Interviewer: The target is the molybdopterin synthase sulfur carrier subunit from Eubacteriales: MTVRLPASIAHLTGDNKVVECAASSIAECVQDLDARFTGLKDILCDLDGNVSDIFFIFLNGENITYLQGMQTALQDGDELNIIPAAAGG

The starting design is a 63-residue minibinder: SLTAFERIVMEYKNFSREEWEKFIERDMRERYGMKLSPDDIDLWVDVIELTLERLLKKRKAAQ

Modelled complex:
């Protein structure tokens, strides 16, 4: 499955705006990405492991807050978009 | 039923990509004081297009 990244974090992935991930949940995907691109989880997630409020995460055009959040299941062919939301305050 | 975001996407489903880009740039600036990069505006519009595609497929399947 594919993950599309915002400009603010693309530098952590060698300026790749699209990366591949093989995971069964969004939480697992973030862990796998963090193992490959050190620091990614700390930017994307708060201390409780939830999505930081400066990003939205959409799965196939649906905000994961209306699904199962970080525990939302992933399948082959899914597209995950991580997009900037509010300015961090 | 549709979320607030999904209702906006459907209401403006005939916007061109350029119209969505201007809408997103203005909305983020006015609501959050945030100036998005061109790449981040493109990312938002890509999500809008995916959302619209999903919603239209759902409507068609329900008919």
């Amino acid at each position: 499955m594919t993950v599309r990244l915002p400009a603010s974090i693309a530098h952590l992935t060698g300026d790749n705006k699209v990366v591949e991930c093989a995971a069964s949940s969004i939480a697992e995907c973030v862990q796998d990405l963090d193992a490959r691109f050190t620091g990614l989880k700390d930017i994307l997630c708060d201390l409780d492991g939830n999505v930081s409020d400066i990003f939205f995460i959409f799965l196939n055009g649906e905000n994961i807050t209306y699904l199962q959040g970080m525990q939302t299941a992933l399948q082959d062919g899914d597209e995950l978009n991580i997009i900037p939301a509010a300015a961090g305050g | 039923s549709l979320t607030a975001f999904e209702r906006i996407v459907m209401e403006y489903k005939n916007f061109s990509r350029e119209e969505w880009e201007k809408f997103i740039e203005r909305d983020m600036r006015e609501r959050y004081g945030m100036k998005l990069s061109p790449d981040d505006i493109d990312l938002w519009v890509d999500v809008i297009e995916l959302t619209l595609e999903r919603l239209l497929k759902k409507r068609k399947a329900a008919q």

Where do they meet?

Designer: Mostly along the binder's third helix, which lies across target strand residues R4, F56, F58, E79, N81, I83 and P84 and reaches the loops around P6 and G61. The site is a hydrophobic patch bordered by charges and exposed backbone. All structures and binding changes here are computed predictions, with no measurement to confirm them.

Interviewer: The starting design is our parent until a variant improves on it. What does T51Y do?

Designer: Binder T51, in helix 3, rests against target G61 and hydrogen-bonds to its backbone. With tyrosine, computed binding goes down, and no reliable pose emerges. A short hydroxyl side chain probably fits this close approach better than a long ring. T51 stays.

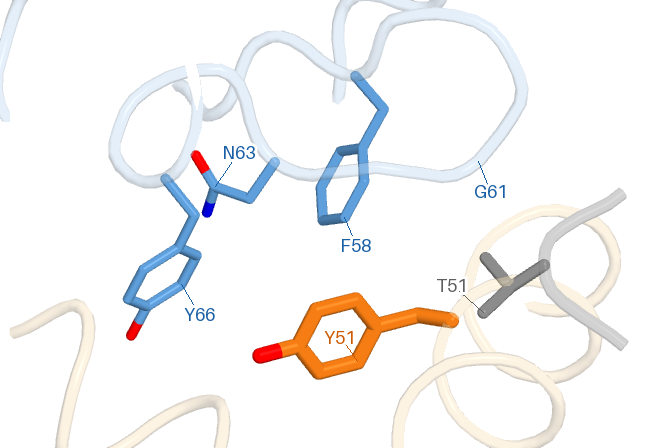
T51Y near target F58, G61, N63 and Y66, with the old side chain gray, the new one orange and target residues blue. Here and below, any dashes link polar atoms that lie close in one sampled model; the text goes by what most predictions agree on, which may be fewer bonds.

Interviewer: What about D40Y together with L43W?

Designer: Both are in helix 3. Binder D40 touches target P6 and hydrogen-bonds to the A7 backbone, while L43 lies against target R4, P6 and I83. Computed binding drops sharply, and the binder's placement is uncertain. Two large rings may crowd the interface, but I can't apportion the blame. Neither is kept.

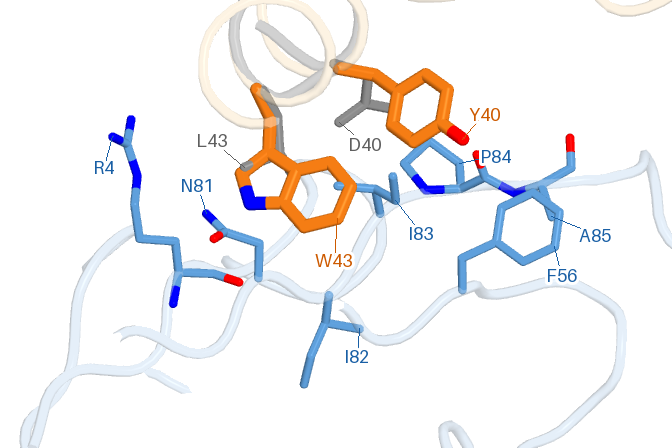
D40Y and L43W laid onto the parent's pose, near target R4, F56, N81, I83 and P84.

Interviewer: And L50D?

Designer: Binder L50, further along that helix, contacts target E79. This substitution lowers computed binding, so leucine remains. There is no dependable pose to inspect, though aspartate beside a glutamate would plausibly be repelled.

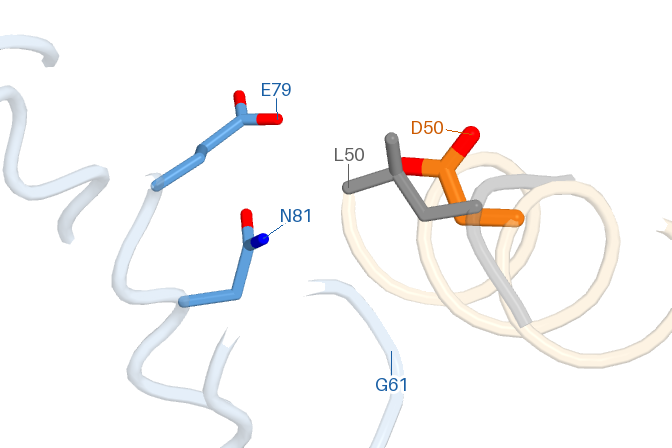
L50D with target G61, E79 and N81.

Interviewer: How does L43F fare?

Designer: It replaces the binder leucine lying against target R4, P6 and I83, and computed binding falls. The complex can't be placed with confidence, so I can only suggest that a bigger, purely hydrophobic side chain suits this partly polar spot poorly. The parent is unchanged.

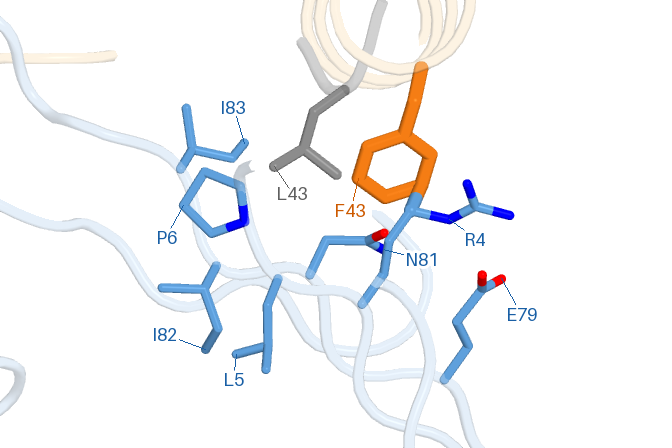
L43F near target R4, P6, N81 and I83.

Interviewer: And L43H, at the same position?

Designer: The same leucine contacts are at stake, and computed binding goes up. Binder H43 keeps target R4 and I83, trades P6 for N81, and hydrogen-bonds to N81. Binder R54 also settles against target G61. Histidine probably helps because it can both pack and offer a polar partner, whereas phenylalanine only packs. This variant becomes the parent.

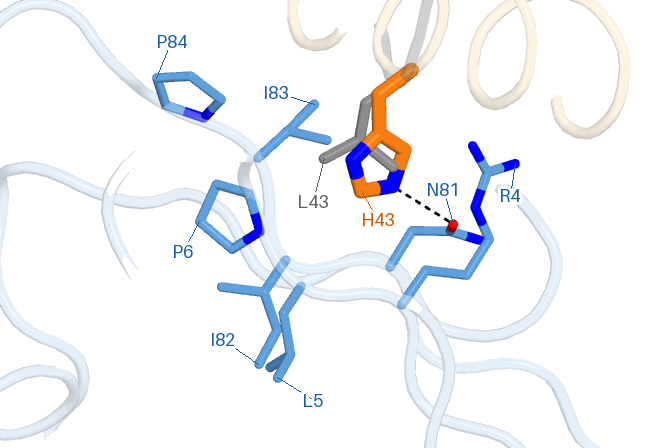
L43H among target R4, P6, N81 and I83.

Interviewer: What happens with H43L plus W44Y?

Designer: Binder H43 has that bond to target N81. Its neighbour W44 covers target F56 and I83 and hydrogen-bonds to the P84 backbone. The pair sends computed binding down. Leucine touches target R4, P6, N81 and I83 without a hydrogen bond, and tyrosine reaches only I83. Binder L36 and D40 leave target P84, although D40 gains P6 and binder D39 leans on target K17. The lost hydrogen bonds and packing may both matter, so neither substitution can be singled out. H43 and W44 stay.

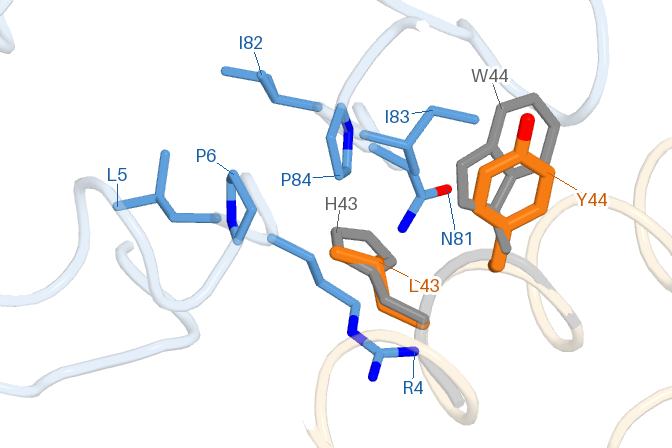
H43L and W44Y with target R4, P6, N81, I83 and P84.

Interviewer: What about D39N with D46N?

Designer: These helix 3 aspartates form salt bridges, D39 to target K17 and D46 to target R4. Computed binding goes down steeply, leaving no trustworthy pose. Asparagine is similar in size but neutral, which suggests that charge matters at one or both positions. The parent keeps its aspartates.

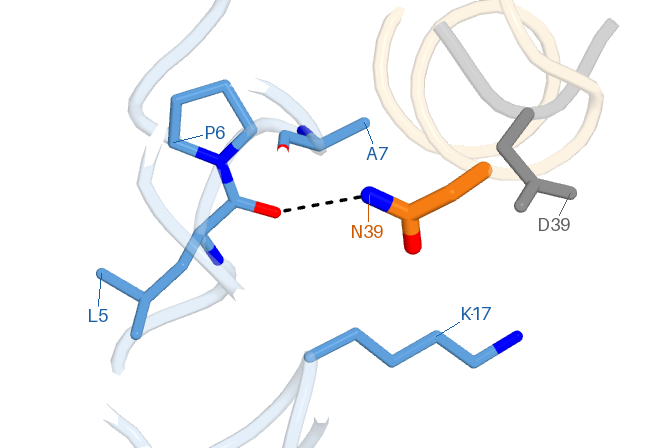
D39N near target L5, P6, A7 and K17.

Interviewer: In helix 2, what does M28Y do?

Designer: Binder M28 only grazes target P84, A85 and A86. Computed binding rises with tyrosine, which hydrogen-bonds to the P84 backbone. Binder W44 gives up its own bond there and gains contact with target F58. Elsewhere, binder R54 loses its packing against target G61, and binder E6 comes near the like-charged target E62. My inference is that tyrosine turns a marginal position into an anchor while W44 engages more of the hydrophobic patch. Y28 is carried forward.

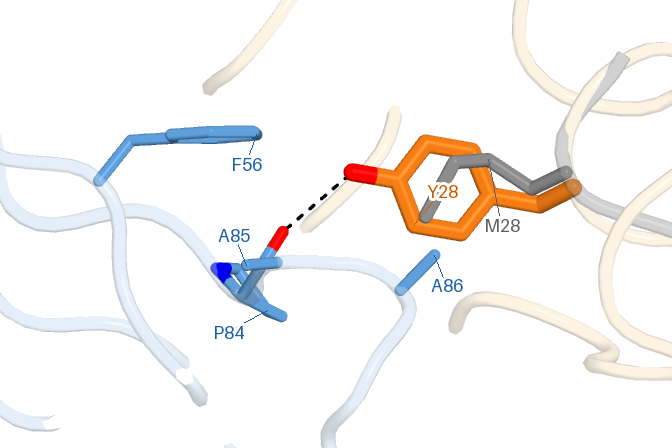
M28Y beside target F56, P84, A85 and A86.

Interviewer: And H43Q combined with W44V?

Designer: In this parent, H43 touches target R4 and hydrogen-bonds to N81, while W44 spans target F56, F58 and I83. Computed binding stays about level. Valine retains only I83, but glutamine contacts R4 and I83 and hydrogen-bonds to target K17, N81 and the backbones of R4 and I82.

The surroundings shift too. Binder D40 trades target P84 for P6 and a salt bridge to K17, binder M34 reaches P84, and binder V47 loses I83. New polar contacts may offset the lost aromatic packing. With no clear gain, the parent stands.

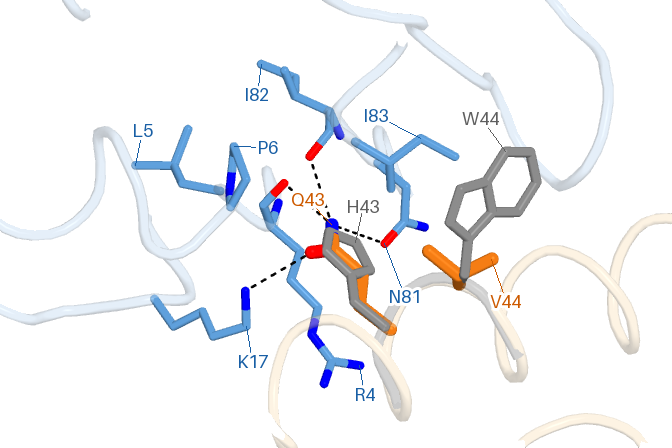
H43Q and W44V with target R4, K17, N81, I82 and I83.

Interviewer: What comes of D46E?

Designer: Binder D46 pairs with target R4, and lengthening it brings computed binding down. Glutamate keeps the salt bridge but also approaches target E79. That repulsion probably explains the loss, even though binder E6 no longer sits close to target E62. The shorter acid stays.

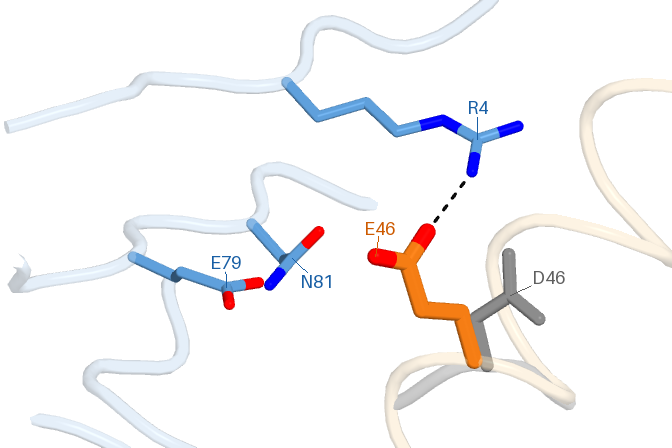
D46E near target R4, E79 and N81.

Interviewer: And Y28V?

Designer: Binder Y28 hydrogen-bonds to the backbone of target P84. There is a large fall in computed binding. Valine touches target A86, and binder W44 recovers its bond to P84, apparently without compensating. The position seems to need tyrosine's reach and hydroxyl, and Y28 is retained.

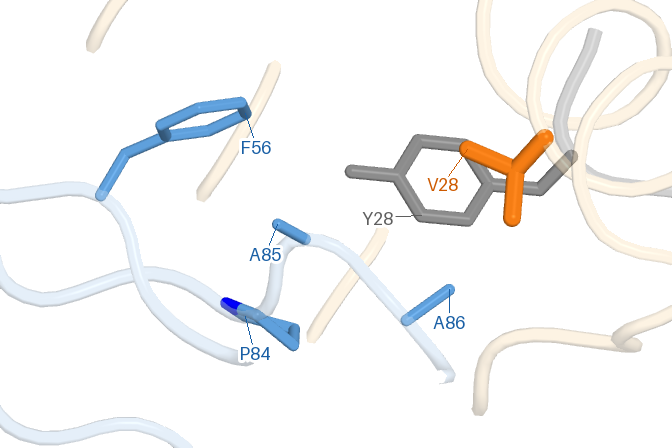
Y28V beside target F56, P84, A85 and A86.

Interviewer: What does D40Y do by itself?

Designer: Here binder D40 hydrogen-bonds to the target A7 backbone and touches P84. Computed binding goes far down. The new tyrosine lies against target I83 and P84 and bonds to the P84 backbone, and binder L50 regains target E79. However, the A7 bond disappears, as does the bond from binder Y28 to P84. The ring may be displacing a useful interaction to make its own. D40 remains.

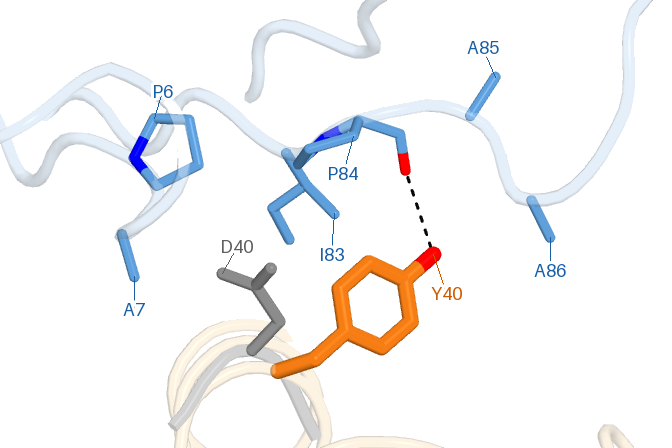
D40Y with target P6, A7, I83 and P84.

Interviewer: How about T3N with Y32L?

Designer: Binder T3, in the N-terminal loop, contacts target Y66, and Y32 in helix 2 rests on target A86. Together the substitutions raise computed binding, and both enter the parent. N3 still contacts Y66, while L32 just brushes target A85 and A86. The contacts don't explain the gain, and neither substitution can take sole credit.

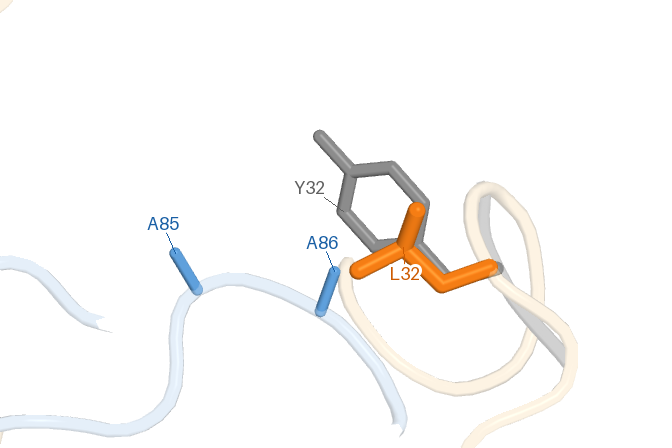
Y32L near target A85 and A86.

Interviewer: From there, what does N3F do?

Designer: Binder N3 sits against target Y66. Computed binding declines with phenylalanine, even though it packs against Y66 and adds a backbone hydrogen bond to it, and binder L2 gains target T65 and Y66. These contacts offer no clear reason for the decline. N3 stays.

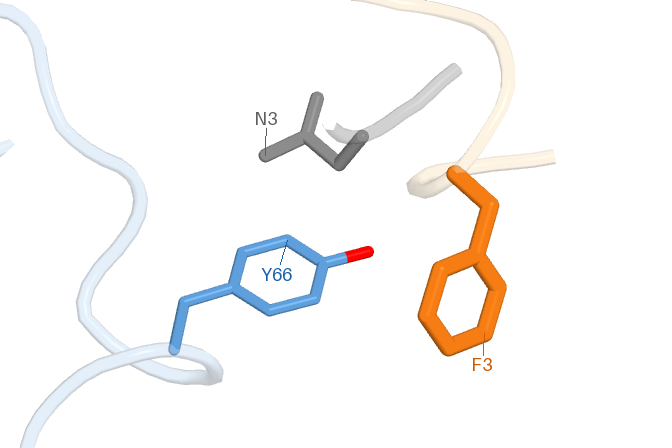
N3F beside target Y66.

Interviewer: And N3G?

Designer: This removes the side chain that meets target Y66, and computed binding goes down. Glycine hardly reaches the ring, so lost contact or a floppier loop could contribute. The variant is set aside.

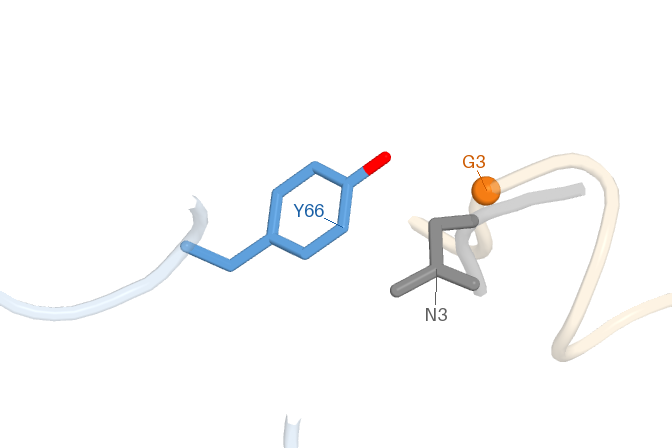
N3G with target Y66.

Interviewer: What about N3I?

Designer: Again the starting point is asparagine against target Y66. Computed binding is lower, so the parent holds. Isoleucine makes no consistent target contact, and binder L2 moves onto Y66. Taken with phenylalanine and glycine, this suggests that a small polar side chain suits the loop.

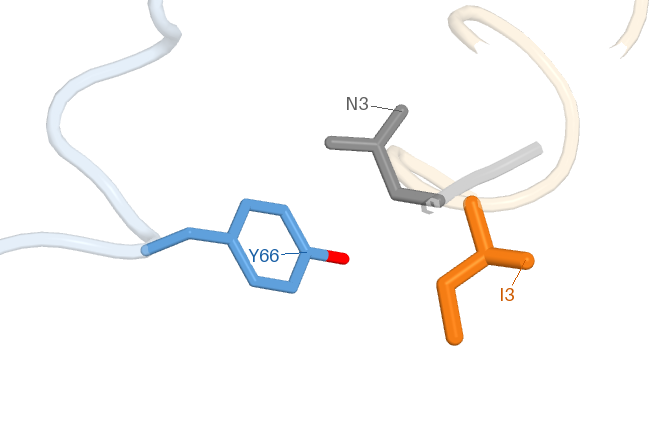
N3I near target Y66.

Interviewer: And D40F?

Designer: Binder D40 lies against target A7 and P84 and hydrogen-bonds to the A7 backbone. Computed binding drops heavily, with no convincing pose, and aspartate is kept. Phenylalanine's side chain cannot make that bond and, like tyrosine, is probably too bulky here.

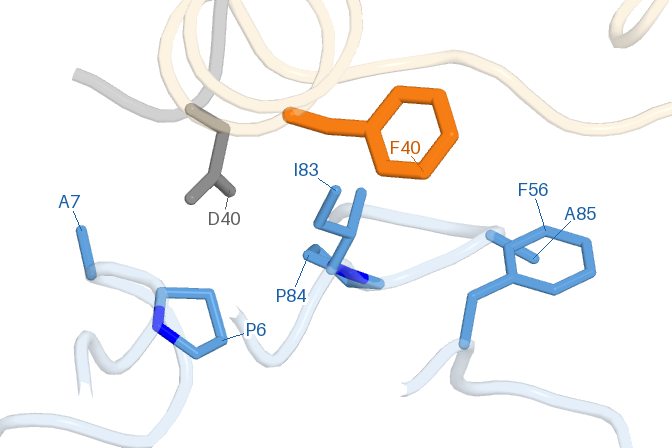
D40F among target P6, A7, F56, I83 and P84.

Interviewer: Which design comes out best overall?

Designer: The one carrying T3N, M28Y, Y32L and L43H. Its computed binding is far above the starting design's, and its interface is predicted with confidence.

Its sequence is: SLNAFERIVMEYKNFSREEWEKFIERDYRERLGMKLSPDDIDHWVDVIELTLERLLKKRKAAQ

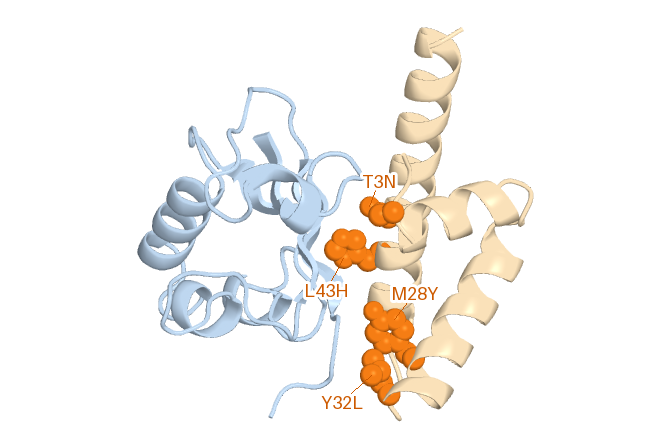
The whole final complex, with the target pale blue, the binder pale orange and side chains that differ from the start as orange spheres.

Interviewer: So what does this target want from a binder?

Designer: The predictions favor a helix with a hydrophobic centre and well-fitted polar edges. Binder W44 and V47, helped by F5, cover the patch formed by target F56, F58 and I83. Valine at 44 is tolerated alongside glutamine at 43. Position 43 does best with a polar side chain that hydrogen-bonds to target N81.

Around that centre, they favor hydrogen bonds to the target's backbone: binder Y28 to P84, D40 to A7, and T51 and R54 to G61. They also favor keeping the acidic pair D39 and D46 opposite target K17 and R4, and asparagine at binder position 3 beside target Y66. The separate value of binder L32 is unknown.

The changes they disfavor are aromatic rings at binder positions 40 and 51, phenylalanine at 43, valine at 28, and glycine or hydrophobic residues at 3. They also argue against neutralizing both D39 and D46, or bringing an acid close to target E79 from position 46 or 50.